# A minibinder against a Fibrobacter DUF3793 family protein

The surface covered by the binder lies mostly near the carboxyl terminus of the target, a DUF3793 family protein from Fibrobacter. It comprises one face of a helix, a short helical turn and the loop that ends the chain. Every structure here is a prediction, and every binding outcome is inferred from those structures rather than measured.

Target sequence: MNRLLDHRLVRQCAPTLAGLKVGSLFCLESSPSETLCKQLAHWNKELNPRGVCVRVIAERCGRSFIYVYREDALKKLIAEPEIRHFLATYGYTDFSTDCALAYMTARIRKCHCFPHEVGLFLGYPLEDVKGFIINGGRNSKYTGYWKVYGDVTECEKRFACFRKCFDVFNKLFEKGYSLPMLTVRNAA

Starting binder, 67 residues: DEEEEEEEEEAREFARLLSNEAFLRRYKSYSDAELLRAAERAFRRGRPAEAWALLLRLIVEKPDDDD

The two are predicted to dock like this:
Amino acid sequence: MNRLLDHRLVRQCAPTLAGLKVGSLFCLESSPSETLCKQLAHWNKELNPRGVCVRVIAERCGRSFIYVYREDALKKLIAEPEIRHFLATYGYTDFSTDCALAYMTARIRKCHCFPHEVGLFLGYPLEDVKGFIINGGRNSKYTGYWKVYGDVTECEKRFACFRKCFDVFNKLFEKGYSLPMLTVRNAA
Amino acid sequence: DEEEEEEEEEAREFARLLSNEAFLRRYKSYSDAELLRAAERAFRRGRPAEAWALLLRLIVEKPDDDD
């Protein structure tokens, strides 16, 4: 049981575990429950020593959305003036990590579709998030893990790193390496 | 807490290895397969900071493979 859920986390979040992204999001087909709460406690016990946190950020249509993130990277992201200014246009006001994530949850509950500023919390460049919103998701310059409206060369390099990260981490997990062994500390 | 001190020492060793010229030079000519095997050896020897540094070299320095 725990091994299968750990595998799901590695398969969906390897770049975050490797320190290459601020955060990753995946979903589980069940609503939040006591079993899920125990699993979250287990993940946080294993991952918090390496700076990675896990929480349920939303529940929608019988699915639980699990946000896995690097605490220090998220703090740095939402401390940047340009990011704070952009998020403020959606009503974000308190930029502590806990308050920003609580507000994101409220935004998800109120929106008909997933709010697009969430892409920042997944490590998408601000220019690409803005471009997506302005163009309604159309006319991207390139599509990889997200739709690129800005710097294709830089994003292509990041996408290649993510692809390799997913391959390498999945192979190691299948060989029996544990989730905490595959959770890399911040490099600085 | 002894466990927290060990985690902090691993983090410091990891940071040192990422900028260590002798470490980087040693693995400069390693293939992807050789880097992965070296990372696995480091894990088996109880050296996770070394393993992480080797994995990041494999992933970040050589991201051009589409497997």
């Amino acid at each position: 049981m725990n091994r299968l859920l750990d595998h799901r986390l590695v398969r969906q979040c390897a770049p975050t575990l490797a320190g290459l992204k601020v955060g990753s999001l995946f979903c589980l087909e069940s609503s939040p429950s006591e079993t899920l709460c125990k699993q979250l406690a287990h993940w946080n016990k294993e991952l918090n020593p390496r700076g990675v946190c896990v929480r349920v950020i939303a529940e929608r249509c019988g699915r639980s959305f699990i946000y896995v993130y690097r605490e220090d990277a998220l703090k740095k992201l939402i401390a940047e003036p340009e990011i704070r200014h952009f998020l403020a246009t959606y009503g974000y006001t308190d930029f502590s990590t806990d308050c920003a994530l609580a507000y994101m949850t409220a935004r998800i509950r109120k929106c008909h579709c997933f709010p697009h500023e969430v892409g920042l919390f997944l490590g998408y460049p601000l220019e690409d998030v803005k471009g997506f919103i302005i163009n309604g998701g159309r006319n991207s310059k390139y599509t990889g893990y997200w739709k690129v409206y800005g710097d294709v060369t830089e994003c292509e390099k990041r996408f290649a790193c993510f692809r390799k990260c997913f391959d390498v981490f999945n192979k190691l997990f299948e060989k029996g390496y544990s989730l905490p062994m595959l959770t890399v500390r911040n490099a600085a | 807490d002894e466990e927290e001190e060990e985690e902090e020492e691993e983090a410091r060793e990891f940071a040192r290895l990422l900028s260590n010229e002798a470490f980087l030079r040693r693995y400069k000519s390693y293939s992807d397969a050789e880097l992965l095997r070296a990372a696995e050896r480091a894990f088996r020897r109880g050296r996770p900071a070394e393993a992480w540094a080797l994995l990041l070299r494999l992933i970040v320095e050589k991201p051009d493979d589409d497997d």

The binder meets this surface with helices 1, 3 and 4 and its tail. Each round makes replacements in the parent sequence, the best design so far, and is judged against it.

## The two ends of the binder

Round 1 changes the binder's Asp32 to Ala and Asp67 to Ile, and our model estimates that the pair boosts binding. Ala32 gives up a salt bridge to the target's Lys164, and the binder's Lys62 loses a backbone hydrogen bond to that residue. Where Asp67 only grazed the target's like-charged Asp167, Ile67 rests against Val168 and Lys171. Nonpolar contact may offset the polar losses, though neither replacement is tested alone. Both enter the parent sequence.

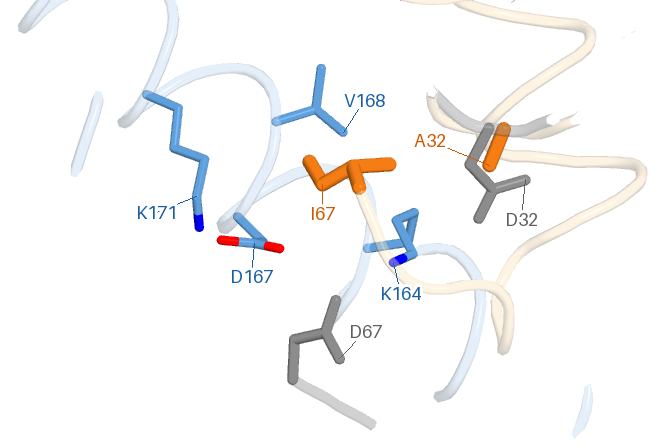
Asp32 to Ala and Asp67 to Ile near the target's Lys164, Asp167, Val168 and Lys171, with old side chains gray, new ones orange and target residues blue. The close-ups each come from a single predicted structure, whose polar contacts are dashed; only those that persist from model to model count as bonds in the text.

In round 2, predicted binding by the variant with Glu7 to Ile and Trp52 to His surpasses that of the parent sequence. Ile7 forfeits a salt bridge to the target's Arg185 but stays against it and adds Pro49 and Arg50, while the binder's Glu10 switches its salt bridge from Arg185 to Arg50. His52 no longer reaches Arg185, yet keeps the tryptophan's contact with Val184 and its hydrogen bond to the Met181 backbone, presumably through a ring NH. Both replacements are carried forward.

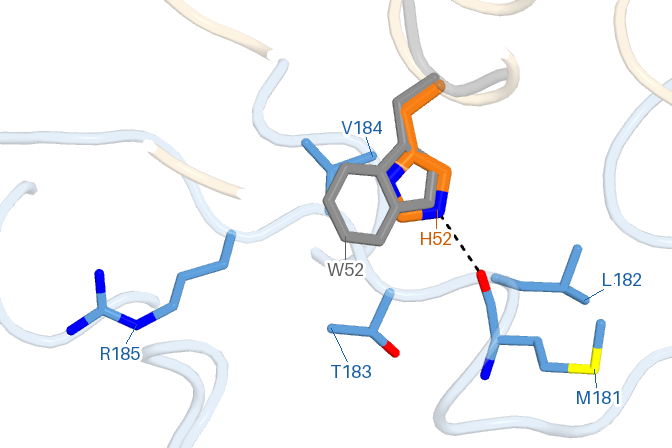
Trp52 to His beside the target's Met181 through Arg185.

Round 3 changes the binder's Pro63 to Val and Ile67 to Leu, which leaves its modelled affinity about the same. Val63 covers the target's Ala160 and Cys161 as proline did, and Leu67 takes over Val168 and Lys171. Similar nonpolar side chains seem interchangeable here, and the parent sequence stands.

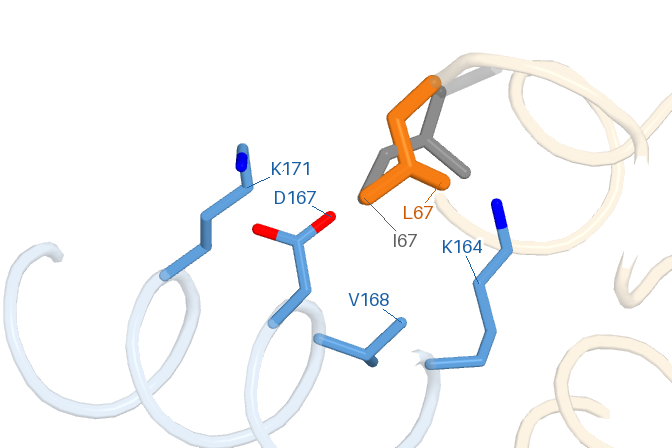
Ile67 to Leu with the target's Lys164, Asp167, Val168 and Lys171.

## Helix 4 and its flanks

As far as predicted binding goes, Leu55 to Tyr with Ile59 to Val, in round 4, is severely detrimental. Tyr55 leaves the target's Leu172 for Phe169 and Val184 and hydrogen bonds to the Leu182 backbone. The shorter Val59 no longer reaches Phe169, and the binder's Glu40 loses its hydrogen bond to the target's Tyr177. A bulky ring beside a shortened neighbor probably spoils the fit of helix 4. Neither replacement is kept.

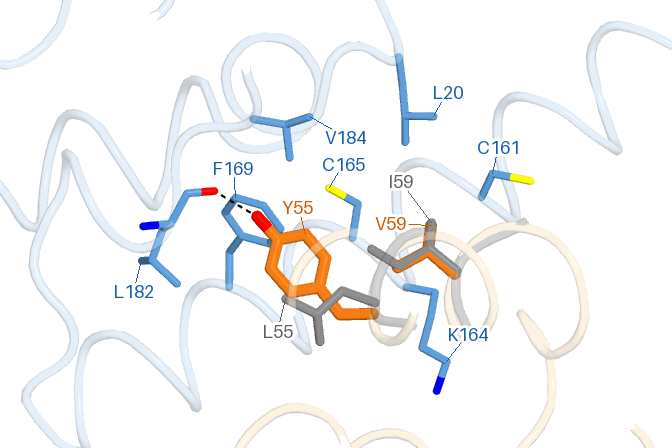
Leu55 to Tyr and Ile59 to Val among target residues including Cys165, Phe169, Leu182 and Val184.

Round 5 brings Leu55 to Phe and Ile59 to Met, and in silico the affinity declines. Phe55 retains the target's Leu172 and adds Phe169 and Leu182. Met59 holds Cys165 and Phe169 but trades Cys161 and Lys164 for Ala18 and Leu20, and the binder's Ile7 slips off the target's Arg50. Both side chains remain hydrophobic, which suggests that shape matters too. The parent sequence keeps Leu55 and Ile59.

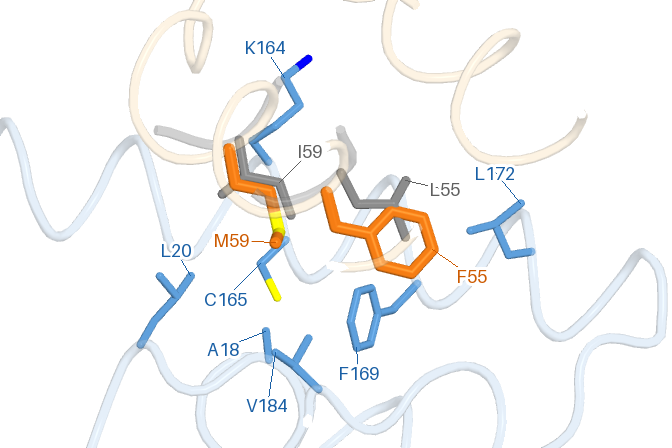
Leu55 to Phe and Ile59 to Met with target residues including Ala18, Leu20, Phe169 and Leu172.

Round 6 tries Glu40 to Arg and Ile67 to Tyr; binding drops steeply, according to the model. Glu40 lay against the target's Leu172 and Tyr177, hydrogen bonded to that tyrosine and paired with Lys175. Arg40 sustains none of this, plausibly because the lysine repels it. Tyr67 abandons Val168 and Lys171 for Lys164, and the binder's Glu10 and Leu36 also lose their partners. The variant is discarded.

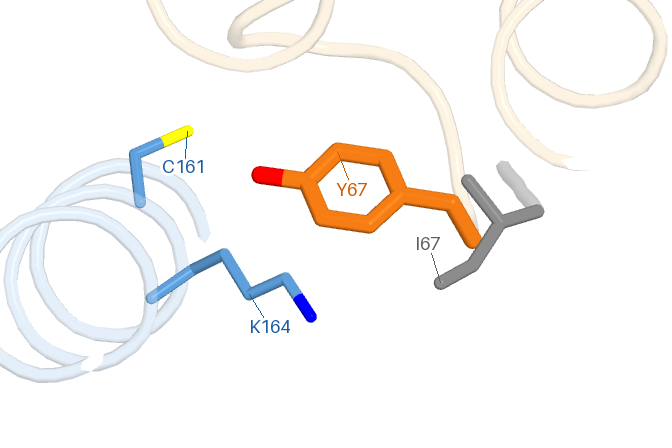
Ile67 to Tyr near the target's Cys161 and Lys164.

For round 7, our model estimates that Asp65 to Glu and Ile67 to Asp scarcely change binding. Residue 65 keeps its backbone hydrogen bond to the target's Lys164. Asp67 exchanges nonpolar contact for salt bridges to Lys164 and Lys171, though it sits near the negative Asp167. The tail apparently can use either chemistry, which cautions against crediting Ile67 alone for round 1. The parent sequence is retained.

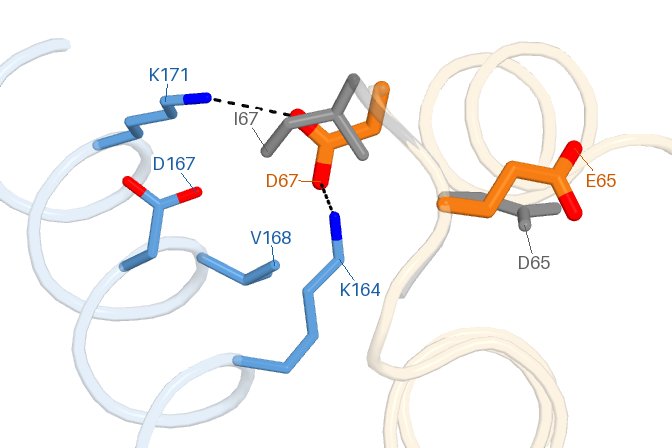
Asp65 to Glu and Ile67 to Asp facing the target's Lys164, Asp167, Val168 and Lys171.

## The target's terminal loop and the Tyr177 patch

Round 8 introduces Phe14 to Arg and Leu56 to Arg, and the variant's predicted binding exceeds that of the parent sequence. Arg14 preserves the phenylalanine's contact with the target's Val184 and adds a hydrogen bond to Asn186, so its long stem and polar tip appear to suit this loop. Arg56 merely brushes Ala18, Gly19 and Leu20, where leucine sat against Leu20, and the contacts reveal no benefit from it. Both arginines join the parent sequence.

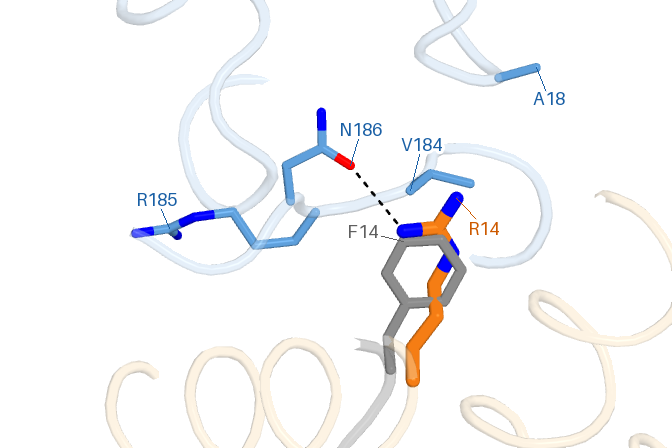
Phe14 to Arg with the target's Ala18, Val184, Arg185 and Asn186.

In round 9, changing the binder's Ile7 to Tyr and Arg14 to Met decreases its computed affinity. Tyr7 meets the target's Pro49 and Arg185 as isoleucine did. Met14 retains Val184 but not the hydrogen bond to Asn186, and the binder's Glu8 loses a salt bridge to the target's Arg185. These losses may outweigh the binder's Arg56 settling against Leu20 and bonding to the Ala18 backbone. The variant is set aside.

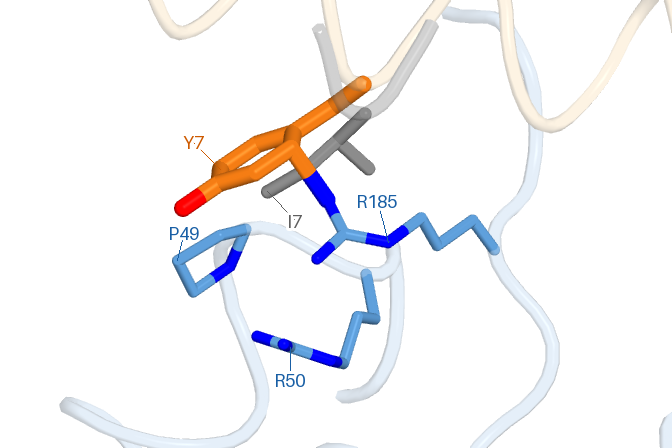
Ile7 to Tyr beside the target's Pro49, Arg50 and Arg185.

For predicted binding, round 10's pairing of Leu36 to Tyr with Glu40 to Asp is roughly neutral. Tyr36 keeps the target's Leu172 and adds Val168. Asp40 loses the glutamate's nonpolar contacts but still pairs with Lys175 and hydrogen bonds to Tyr177. Beside round 6, this suggests that the carboxylate matters more than the length, although Tyr36 may be compensating. The parent sequence is unchanged.

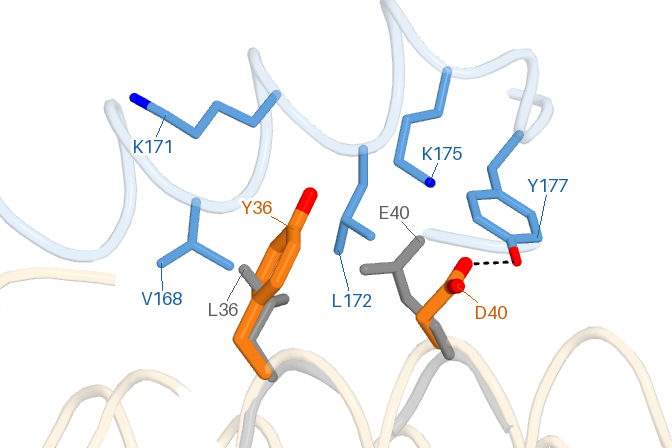
Leu36 to Tyr and Glu40 to Asp with the target's Val168, Lys171, Leu172, Lys175 and Tyr177.

Round 11 combines Arg14 to Asn with Val60 to Met, and affinity in silico falls below that of the parent sequence. Asn14 is polar but apparently too short: it only skims the target's Val184 and misses Asn186. The binder's Glu8 again loses its salt bridge. Met60 firms up a faint contact with the target's Cys161, seemingly to little avail. Neither replacement goes forward.

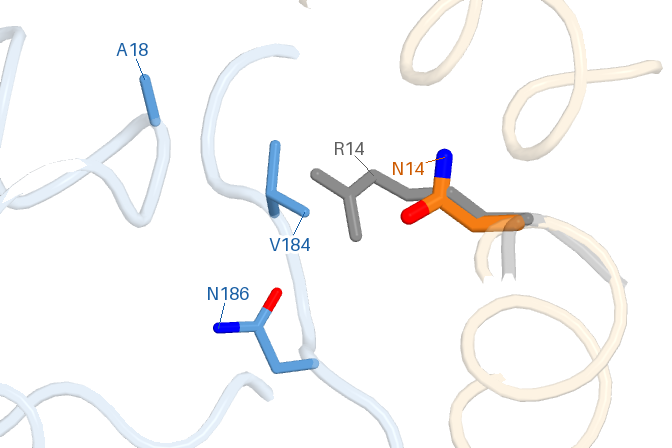
Arg14 to Asn near the target's Ala18, Val184 and Asn186.

Round 12 tests Ile7 to Val and Arg56 to Lys; modelled binding weakens. Val7 keeps the target's Pro49 and Arg185 and even adds Arg50, while Lys56 loses the arginine's light touch on Ala18, Gly19 and Leu20. Such small shifts do not explain the result. The parent sequence remains.

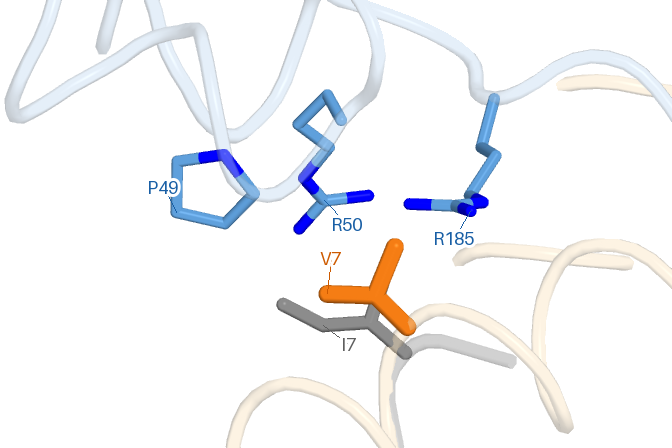
Ile7 to Val with the target's Pro49, Arg50 and Arg185.

In round 13, our model estimates that Phe43 to Asn with Arg56 to Lys diminishes binding. Phe43 spanned the target's Tyr177 and Met181, whereas the small, polar Asn43 reaches only the tyrosine, and the binder's Glu40 loses its hold on that ring. Phe43 may brace this patch, but Lys56, again disengaged, could share the blame. Both replacements are dropped.

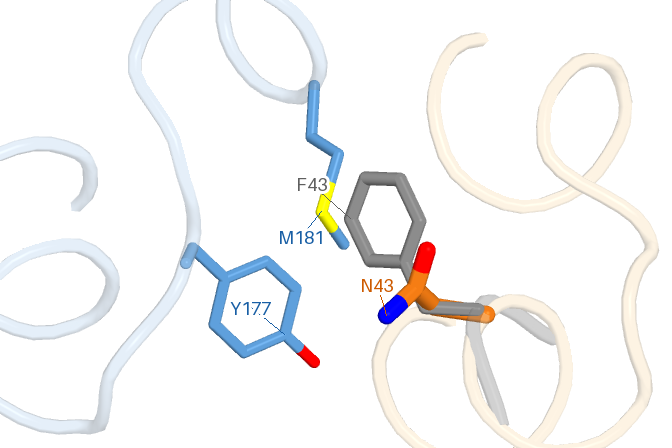
Phe43 to Asn facing the target's Tyr177 and Met181.

## Around the rim of the interface

Round 14 pairs Glu10 to Leu with Arg56 to Lys, and the variant's predicted binding trails that of the parent sequence. Leu10 cannot form the salt bridge to the target's Arg50, and neither new side chain finds a lasting partner. The binder's Ile7, Glu8 and Ala11 all lose the target's Arg185, suggesting that helix 1 loosens. Since Lys56 has not appeared alone, its own cost is unknown. The parent sequence stands.

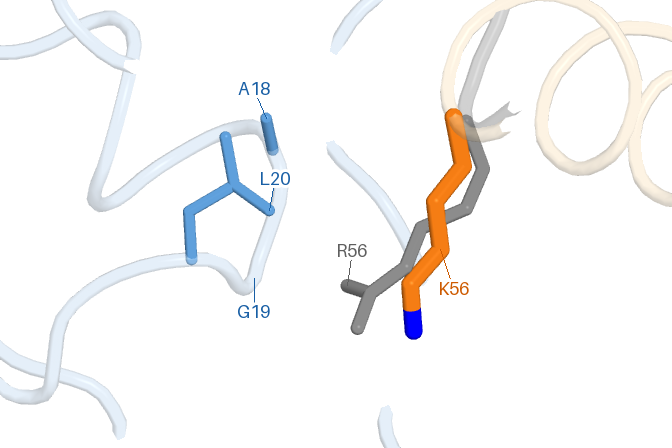
Arg56 to Lys near the target's Ala18, Gly19 and Leu20.

In round 15, changing the binder's Glu40 to Tyr and Asp64 to Ile lowers its expected affinity. Tyr40 lies against the target's Leu172, Lys175 and Tyr177 without the salt bridge or hydrogen bond, again pointing to the value of an acid. Ile64 gains Lys164, where aspartate only grazed Ala160. Other contacts shift both ways, with the binder's Leu36 leaving Leu172 and its Ile59 leaving Phe169. The variant is not adopted.

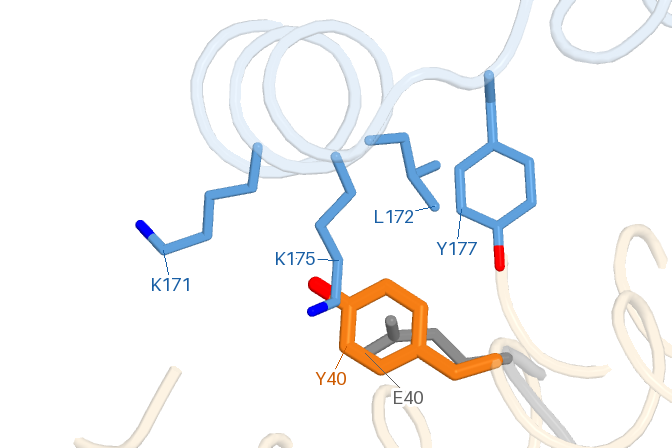
Glu40 to Tyr with the target's Lys171, Leu172, Lys175 and Tyr177.

Round 16 makes Arg14 to Thr and His52 to Met, a combination that is detrimental to predicted binding. Thr14 falls short of the target's Val184 and Asn186. Met52 still touches Val184 but has no side-chain donor for the Met181 backbone. Either loss could account for the decline, and the parent sequence is kept.

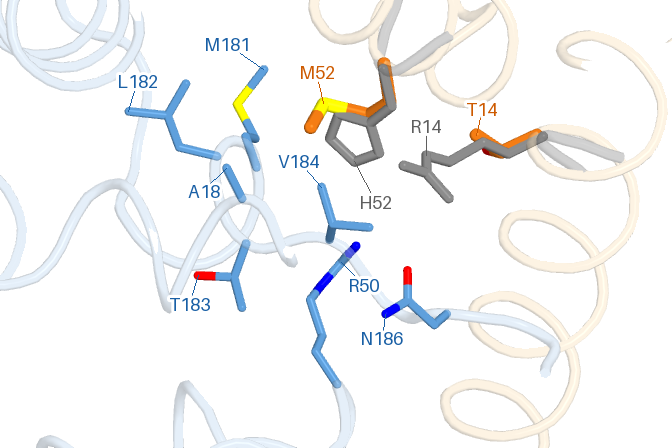
Arg14 to Thr and His52 to Met with target residues including Met181, Val184 and Asn186.

With Glu2 to Gly and Asp66 to Pro in round 17, affinity in silico is on par with that of the parent sequence. Residue 2 stays clear of the target and residue 66 only brushes its Lys164, before and after, so little seems to be at stake. Neither replacement is retained.

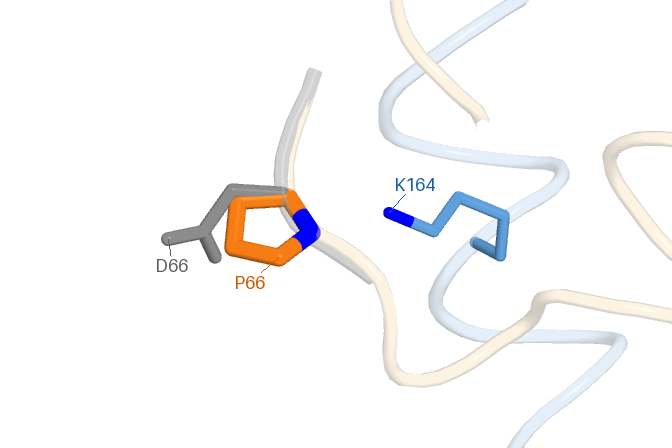
Asp66 to Pro beside the target's Lys164.

## What the target wants from a binder

The best design is that of round 8, with Ile7, Arg14, Ala32, His52, Arg56 and Ile67. It has a confidently modelled interface and is predicted to bind far better than the starting binder.

Final sequence: DEEEEEIEEEARERARLLSNEAFLRRYKSYSAAELLRAAERAFRRGRPAEAHALLRRLIVEKPDDDI

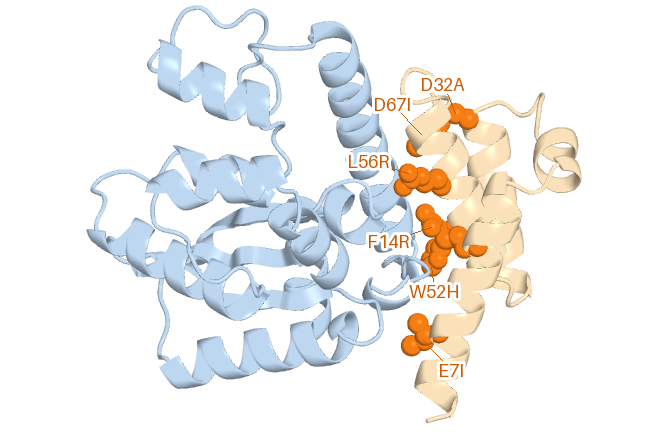
The final complex, with the target pale blue, the binder pale orange and side chains that differ from the start as orange spheres.

Because replacements came in pairs, preferences at single positions are inferences. At the center, the predictions favor branched aliphatic side chains: the binder's Leu55 on the target's Leu172, and its Ile59 on Cys165 and Phe169. Alongside, they favor an acid at binder position 40 for the target's Lys175 and Tyr177, with Phe43 covering Tyr177 and Met181.

Along the target's terminal loop, they favor a hydrogen bond donor at binder position 52 for the Met181 backbone, and a long, polar-tipped arginine at 14 for Val184 and Asn186. The binder's Ile7 supplies nonpolar contact with the target's Pro49 and Arg185, while its Glu8 and Glu10 pair with Arg185 and Arg50. The binder's tail appears more forgiving, accepting isoleucine, leucine or aspartate at 67.

The predictions disfavor variants with an aromatic ring at binder position 55, no acid at 10 or 40, a small polar residue at 43, a shorter side chain at 14, or lysine at 56. New contacts seem to offer little when they come at the expense of these anchors.